# Tuning a minibinder against a DUF309 domain-containing protein

The target is a DUF309 domain-containing protein from Actinomycetota.

Target sequence: MFTPRREPDPVPRTAPPGAPPVAPPGWPRDVRAAGAPEWERTAVDWLLDICPPEYRGYPGLRRHPVVLARFAVLHVEASQAAVNRGLSEGRGVLRDVAGESEVAAALEVWGREAARLIGVRRAVGLVEEALRGRRYVARM

Starting binder sequence: MMTEEERVAEELLEPFEELLEVRERLGGRMSDEEVLELFEELIYPYRPRMRRRVRRIFRRYMRRR

Backbone model:
């Protein structure tokens, strides 16, 4: 089950002269490219969307986007660890309580989530680097 | 001299290999096209023609393995 792809935001023309601002491969679709108007606000909104909803209850996170990004990275890494444990341990843990088809379905869910989280982990890393002021330069 | 799509593919090889590893852990149940569907999340910022070119590179990569 895959979400339909959204069309990417237009590449901004405002910075720097002579070089188009571009989102690197893997940049999250709901965040404007770094340097675009309001891009940090869209980054904060997206980071909160991928984190547990409880993080919205700590206003300090919203006020400090680099800190929020680090929270999001750690959350995504913990999620990856959980699904990888499901893939490694799930058949054994479930064999006495679920049928073969239910176990296979669970493994498929863990696998699909593991694949999805690869993209999310890259996305949150790219946003963290941009919030820290690191500029994406396309490789030559 | 590398083309633009080759540069993008080079930057994305590592996450693509991670996707292939997930397929292996699922016992190979994920088809090449399903891997490419998941891969689309990594190239959506590009124009449709560029996305098709990058997908073609990785489709060929999978066939040679």
């Amino acid at each position: 089950m895959f979400t339909p792809r959204r069309e990417p935001d237009p590449v901004p023309r405002t910075a720097p002269p002579g070089a188009p601002p571009v989102a690197p491969p893997g940049w999250p679709r709901d965040v404007r490219a770094a340097g675009a108007p309001e891009w940090e606000r869209t980054a904060v909104d997206w980071l909160l969307d991928i984190c547990p909803p409880e993080y919205r209850g700590y206003p300090g996170l919203r006020r400090h986007p680099v800190v929020l990004a680090r929270f999001a990275v750690l959350h995504v890494e913990a999620s990856q660890a959980a699904v990888n444990r499901g893939l490694s341990e799930g058949r054994g843990v479930l064999r006495d309580v679920a049928g073969e088809s239910e176990v296979a379905a669970a493994l498929e869910v863990w696998g699909r989530e593991a694949a999805r989280l690869i993209g999310v982990r890259r996305a949150v890393g790219l946003v963290e680097e941009a919030l820290r002021g690191r500029r994406y330069v396309a490789r030559m | 001299m590398m083309t633009e799509e080759e540069r993008v593919a080079e930057e994305l090889l590592e996450p693509f290999e991670e996707l292939l590893e997930v397929r292996e852990r699922l016992g190979g149940r994920m088809s090449d096209e399903e891997v490419l569907e998941l891969f689309e999340e990594l190239i959506y910022p590009y124009r449709p023609r560029m996305r098709r070119r990058v997908r073609r590179i990785f489709r060929r990569y999978m066939r040679r393995r």

Every structure and outcome here is inferred by computation, not measured.

Q: What's the likely effect of Leu38Asp, in the binder's second helix?

A: Likely no real change in binding, so the starting design remains the parent sequence, the best so far and the base for the next swap. Leu38 rests against target Ala115. Aspartate keeps that contact and adds a salt bridge to target Arg112, but the cost of pulling water away from the charges may cancel the benefit.

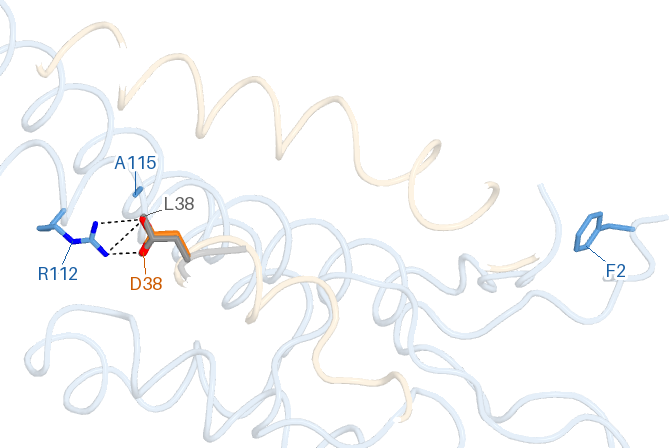
Leu38Asp, with the old side chain in gray, the new one in orange, and target Phe2, Arg112 and Ala115 in blue. Dashes in these pictures mark polar contacts in a single prediction; the description keeps to bonds found in a majority of the models.

Q: Rate Leu38Tyr, at the same position: helps, hurts, or neutral?

A: It helps predicted binding greatly, and this variant becomes the parent sequence. Where leucine meets only Ala115 on the target helix, tyrosine also lies against Arg112 and Arg116. A broad aromatic ring pairs well with long arginine side chains, which probably explains the gain.

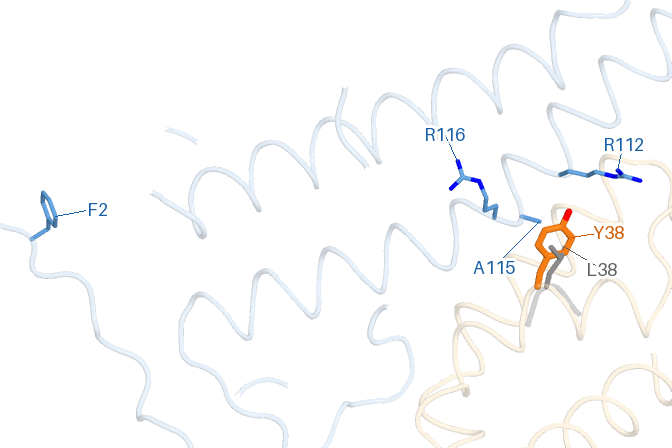
Leu38Tyr beside target Phe2, Arg112, Ala115 and Arg116.

Q: Should Leu42Phe, a turn further along the second helix, be considered a gain-of-binding variant?

A: No, predicted binding is about the same, and leucine stays. Both residues sit against target Gly26 and share a backbone hydrogen bond with it. Phenylalanine also reaches target Ile118, Gly119 and Arg122, yet covering more surface brings no evident reward here.

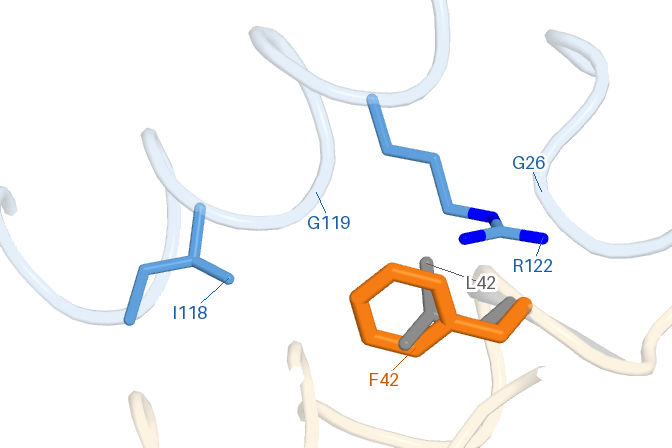
Leu42Phe with target Gly26, Ile118, Gly119 and Arg122.

Q: Is it correct to say that Leu12Phe, in the first helix, outperforms the parent sequence?

A: No, it is predicted to underperform badly. Phenylalanine touches target Pro25 and Arg122 just as leucine does, but binder Glu11, Leu42 and Pro45 all lose packing against the target loop running from Ala23 to Gly26. The larger ring may keep those neighbors from settling into place.

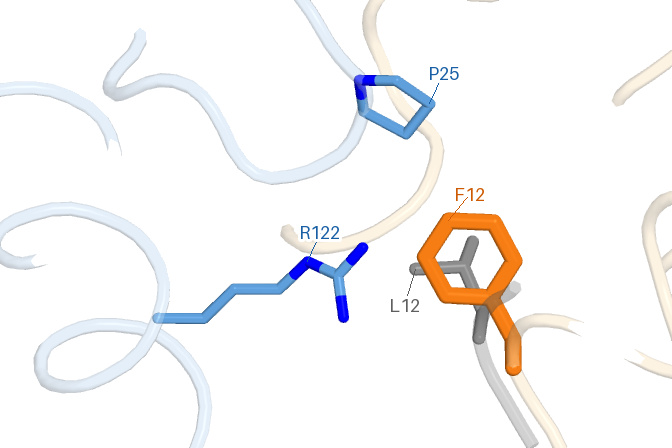
Leu12Phe with target Pro25 and Arg122.

Q: What's the likely effect of Leu42Lys, in the second helix?

A: Likely a large loss in binding. Lysine gives up both the packing and the backbone hydrogen bond with target Gly26, and only grazes Gly119. The salt bridge from binder Glu41 to target Arg29 goes too. Since leucine and phenylalanine both serve, this site seems to prefer a hydrophobic side chain to a positive charge among the target's arginines.

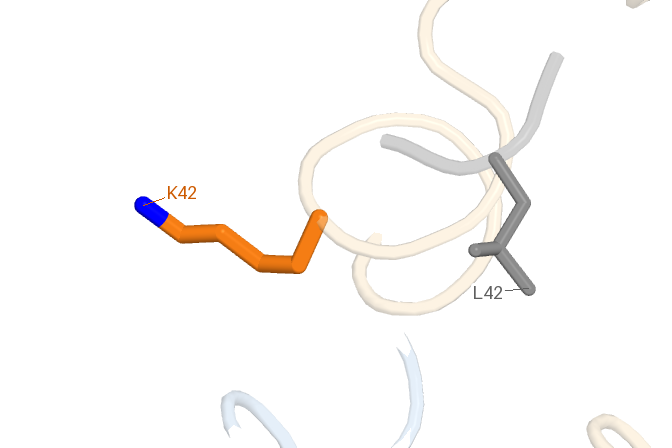
Leu42Lys, with the old binder laid onto the new pose and no target residue near enough to draw.

Q: Does Pro45Asn, in the loop after the second helix, help, hurt, or make no difference?

A: It helps predicted binding and joins Tyr38 in the parent sequence. Proline simply leans on target Ala23, whereas asparagine hydrogen bonds to that residue's backbone. Next door, binder Tyr44 gains a hydrogen bond to the backbone of target Trp27. A small amide plausibly suits a target loop whose backbone groups are open to partners.

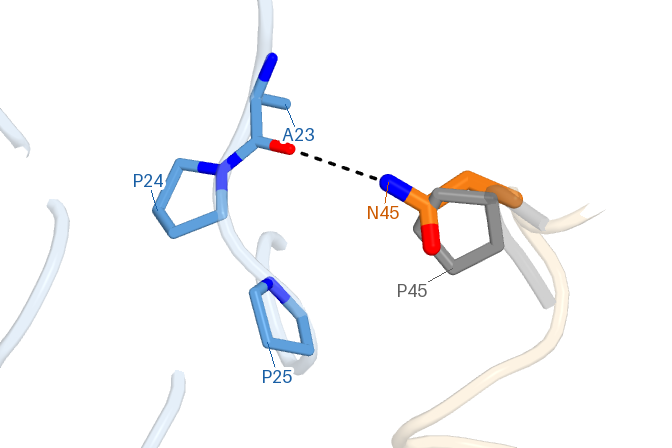
Pro45Asn near target Ala23, Pro24 and Pro25, with the old binder laid onto the new pose.

Q: Should Met1Gly, at the binder's N-terminus, count as a gain-of-binding variant?

A: No, the prediction is neutral, and the swap is not kept. Neither methionine nor glycine holds a lasting contact with the target, so removing this side chain probably leaves the interface untouched.

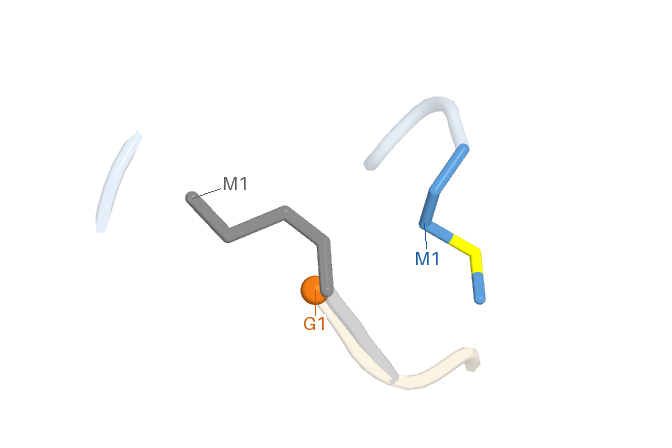
Met1Gly and the target's own Met1, with the old binder laid onto the new pose.

Q: Is it fair to say that Arg29Leu, in the loop between the binder's first two helices, outperforms the parent sequence?

A: No, predicted performance is on par, so arginine stays. Binder Arg29 only brushes target Arg112. Leucine brushes target Ala104 and Glu108 as well, but apparently none of these contacts is close enough to matter.

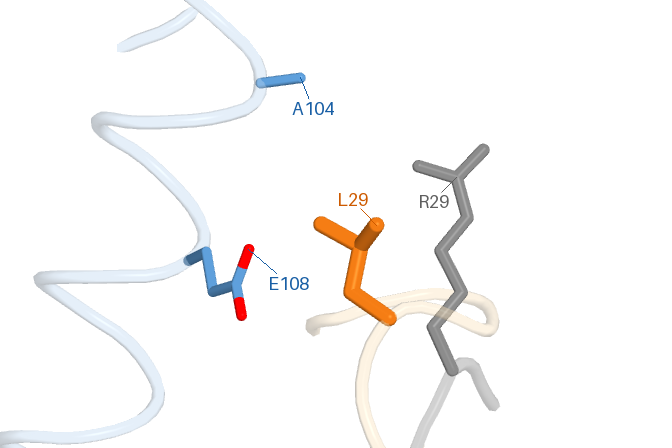
Binder swap Arg29Leu with target Ala104 and Glu108.

Q: What's the likely effect of Pro15Gln, in the first helix?

A: Likely a gain in binding, and the swap is carried into the parent sequence. Proline hardly reaches target Ile118 and Arg122, while glutamine packs against both and hydrogen bonds to Arg122. The binder also shifts, and the backbone of its Arg29 gains a hydrogen bond to target Arg112. The benefit could come from these contacts, from relieving a helix of a proline, or both.

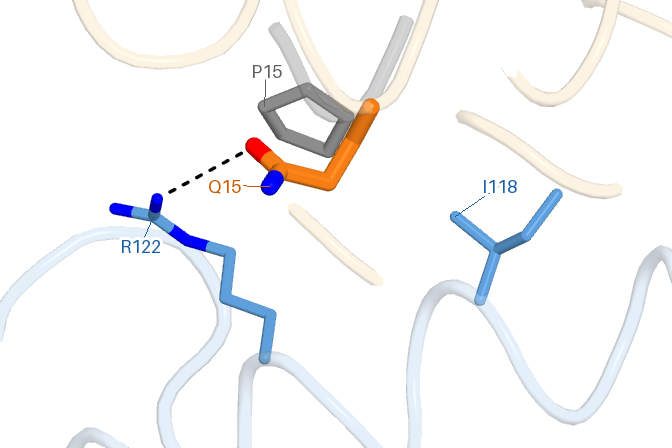
Pro15Gln with target Ile118 and Arg122.

Q: Rate Glu34Tyr, in the second helix: helps, hurts, or neutral?

A: It hurts predicted binding severely. Glu34 forms a salt bridge with target Arg112, which tyrosine only skims. The binder moves, and its Arg29 and Tyr38 lose their holds on that same arginine. The negative charge may therefore position Arg112 for several binder residues at once.

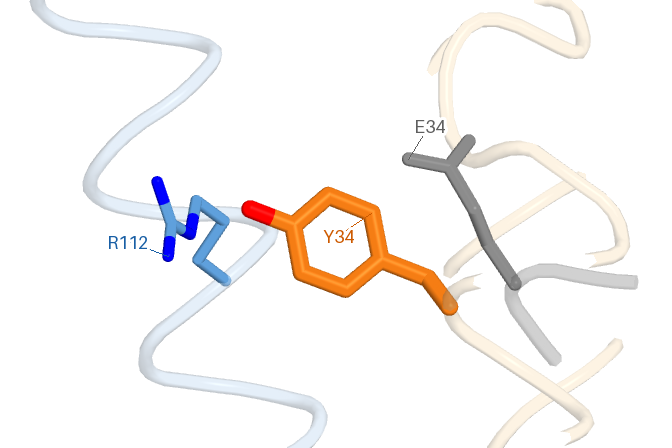
Glu34Tyr with target Arg112.

Q: Should Asn45Val, in the loop after the second helix, be considered a gain-of-binding variant?

A: No, it is predicted to lose a great deal of binding. Valine's side chain cannot replace asparagine's hydrogen bond to the backbone of target Ala23. Proline lacked that bond too, so valine's branched shape may be a further problem for the loop. The variant cannot be placed reliably on the target, which leaves the cause uncertain.

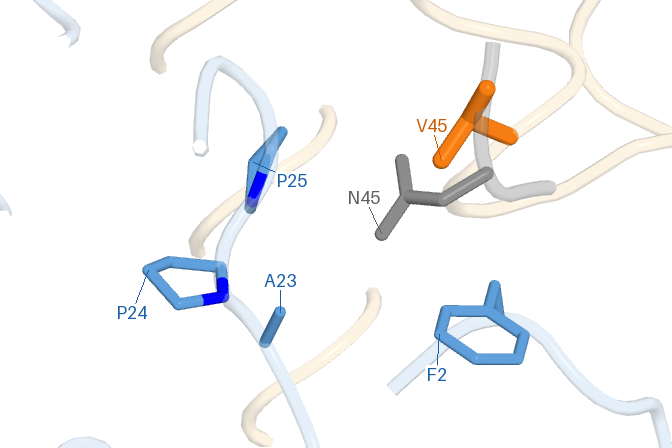
Asn45Val laid onto the parent's pose, with target Phe2, Ala23, Pro24 and Pro25.

Q: Does Arg47Phe, in that same binder loop, outperform the parent sequence?

A: No, its predicted binding falls far short. Arg47 has no stable partner on the target, and the variant yields no trustworthy bound arrangement, so the contacts do not explain this result. A residue without an obvious interface role is not necessarily free to change.

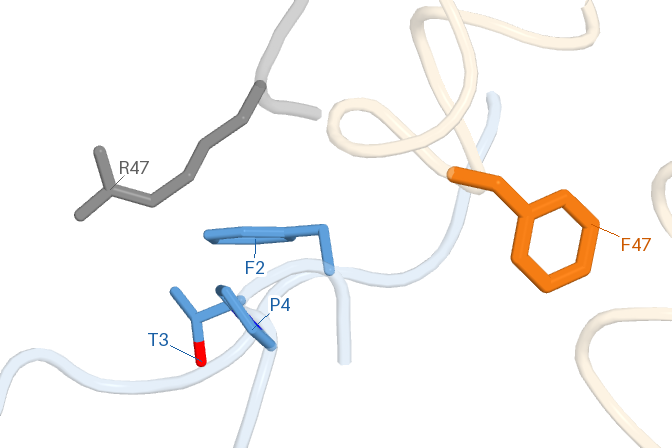
Arg47Phe laid onto the parent's pose, with target Phe2, Thr3 and Pro4.

Q: What's the likely effect of Gln15Phe, in the first helix?

A: Likely a large loss in binding. Phenylalanine still lies against target Ile118 and Arg122 but cannot make glutamine's hydrogen bond to the arginine. Binder Tyr38 also slips off target Arg112, and binder Tyr44 loses its bond to the backbone of target Arg29. Position 15 appears to reward a slim polar side chain over sheer bulk.

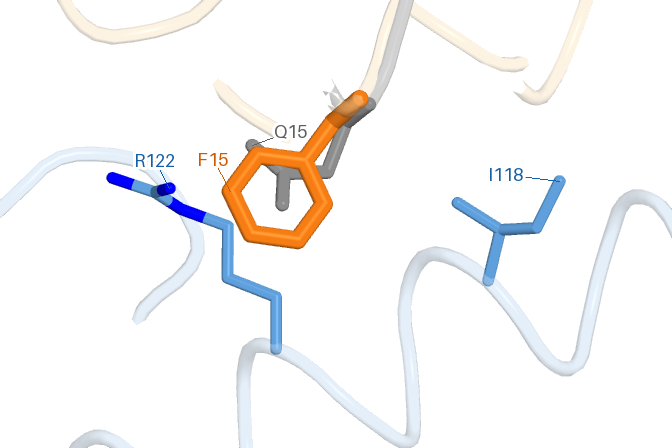
Gln15Phe with target Ile118 and Arg122.

Q: Rate Val22Ile, further along the first helix: helps, hurts, or neutral?

A: It hurts predicted binding. Both side chains nestle against target Gly111, Ala114 and Ala115, but with isoleucine the binder shifts. Some contacts form elsewhere, while binder Leu12 loses target Pro25 and Arg122. Glycine and alanine let helices approach closely, so even one extra carbon may disturb the fit.

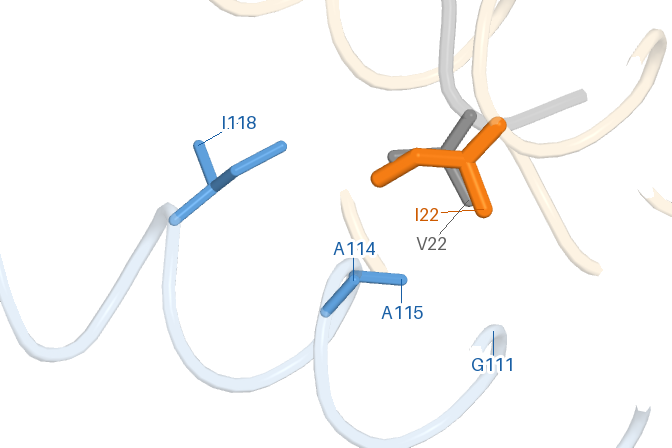
Val22Ile with target Gly111, Ala114, Ala115 and Ile118.

Q: Is Glu4Asn, near the start of the first helix, a gain-of-binding variant?

A: No, predicted binding drops sharply. Glu4 makes only glancing contact with target Arg6, as asparagine does with target Val137. The binder repositions, and its Glu11, Val22 and Leu42 each lose some packing. Such faint local contacts hardly explain the drop, though weaker attraction to an arginine-rich surface could contribute.

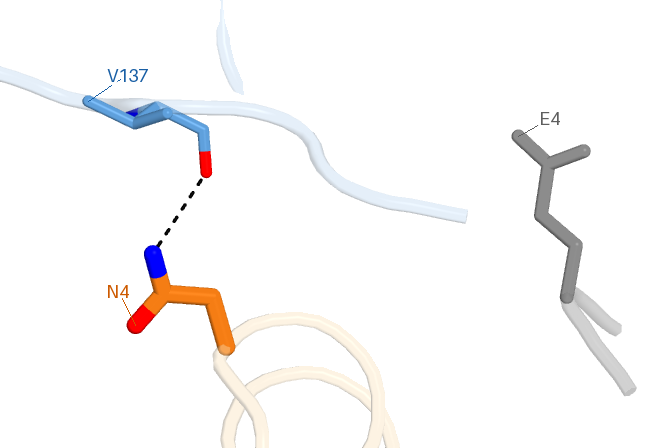
Glu4Asn near target Val137, with the old binder laid onto the new pose.

Q: Is it correct to say that Leu12Ile, in the first helix, outperforms the parent sequence?

A: No, it is predicted to underperform by a wide margin. Leu12 fits against target Pro25 and Arg122, while the isoleucine variant has no dependable placement to compare. The two residues are equal in size, which suggests that shape matters: isoleucine branches closer to the backbone.

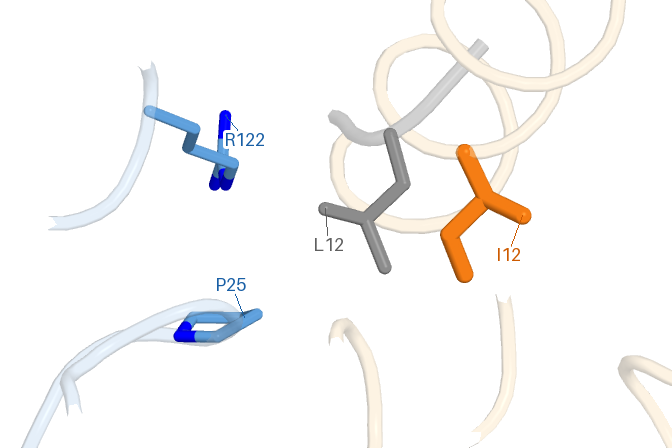
Leu12Ile with target Pro25 and Arg122.

Q: What's the likely effect of Leu12Ala, at the same position?

A: Likely a large loss in binding. Alanine keeps neither of leucine's contacts with target Pro25 and Arg122. The binder shifts and finds new hydrogen bonds, but its Gln15 lets go of target Arg122. With larger, smaller and differently branched replacements all faring poorly, this spot seems closely matched to leucine.

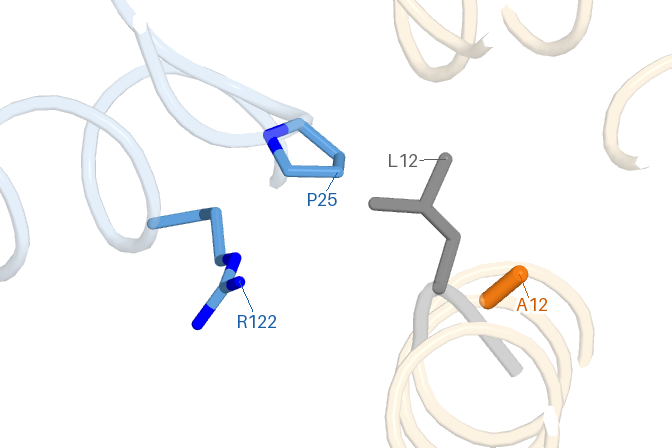
Leu12Ala with target Pro25 and Arg122.

Q: Rate Glu41Lys, in the second helix: helps, hurts, or neutral?

A: It hurts predicted binding greatly. Glu41 makes a salt bridge with target Arg29, whereas lysine finds no lasting partner. Reversing the charge removes an attraction and probably introduces repulsion in its place.

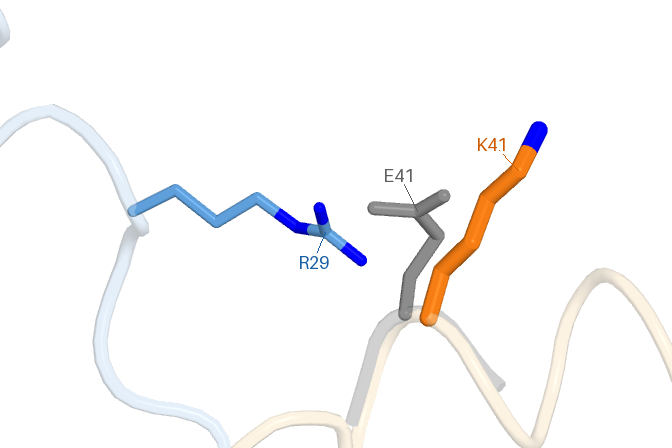
Glu41Lys with target Arg29.

Q: Should Tyr38Leu, which restores the starting residue in the second helix, be considered a gain-of-binding variant?

A: No, a large loss of binding is predicted. Tyrosine spans target Arg112, Ala115 and Arg116, and with leucine back the binder's position becomes uncertain. Gln15 and Asn45 apparently cannot make up for the missing ring.

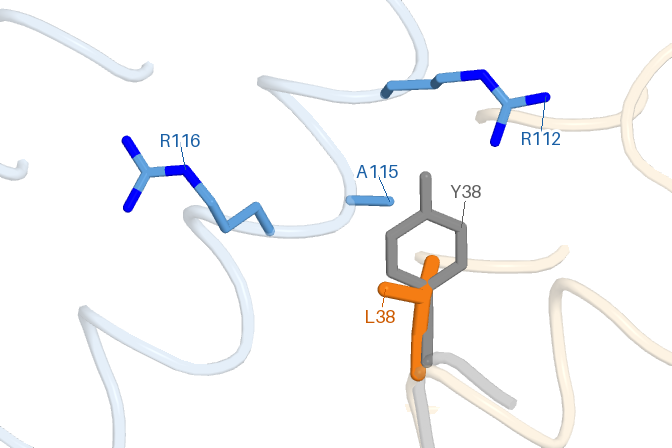
Tyr38Leu with target Arg112, Ala115 and Arg116.

The best design overall is Pro15Gln + Leu38Tyr + Pro45Asn. It is predicted to bind far better than the starting design, and its interface is modelled with confidence.

Final binder sequence: MMTEEERVAEELLEQFEELLEVRERLGGRMSDEEVLEYFEELIYNYRPRMRRRVRRIFRRYMRRR

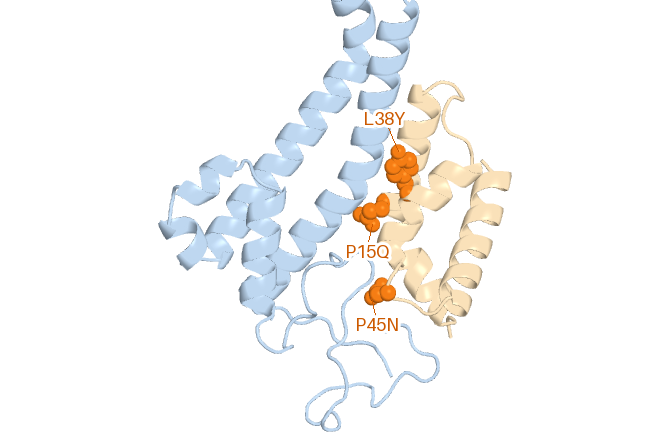
The whole final complex, with the target in pale blue, the binder in pale orange, and the side chains from Pro15Gln + Leu38Tyr + Pro45Asn as orange spheres.

So what does this target want from a binder? Along the target helix, the predictions favor side chains sized to their sites: tyrosine at binder position 38 to cover target Arg112, Ala115 and Arg116, and a compact valine at 22 against the glycine and alanine patch. They favor leucine specifically at binder position 12, bridging target Pro25 and Arg122, while either leucine or phenylalanine serves at 42, over target Gly26.

Around that packing, they favor polar partners for the target's arginines and loop backbone. Binder Glu34 and Glu41 pair with target Arg112 and Arg29, respectively. Glutamine at binder position 15 hydrogen bonds to target Arg122, and asparagine at 45 to the backbone of target Ala23. Binder Arg25 and Tyr44 also supply modelled hydrogen bonds, though no swap tests their worth.

The predictions argue against lysine at binder positions 41 and 42, aromatic rings at 12, 15 and 34, isoleucine at 22 and valine at 45. They also favor leaving binder Glu4 and Arg47 in place, even though neither makes a firm contact with the target.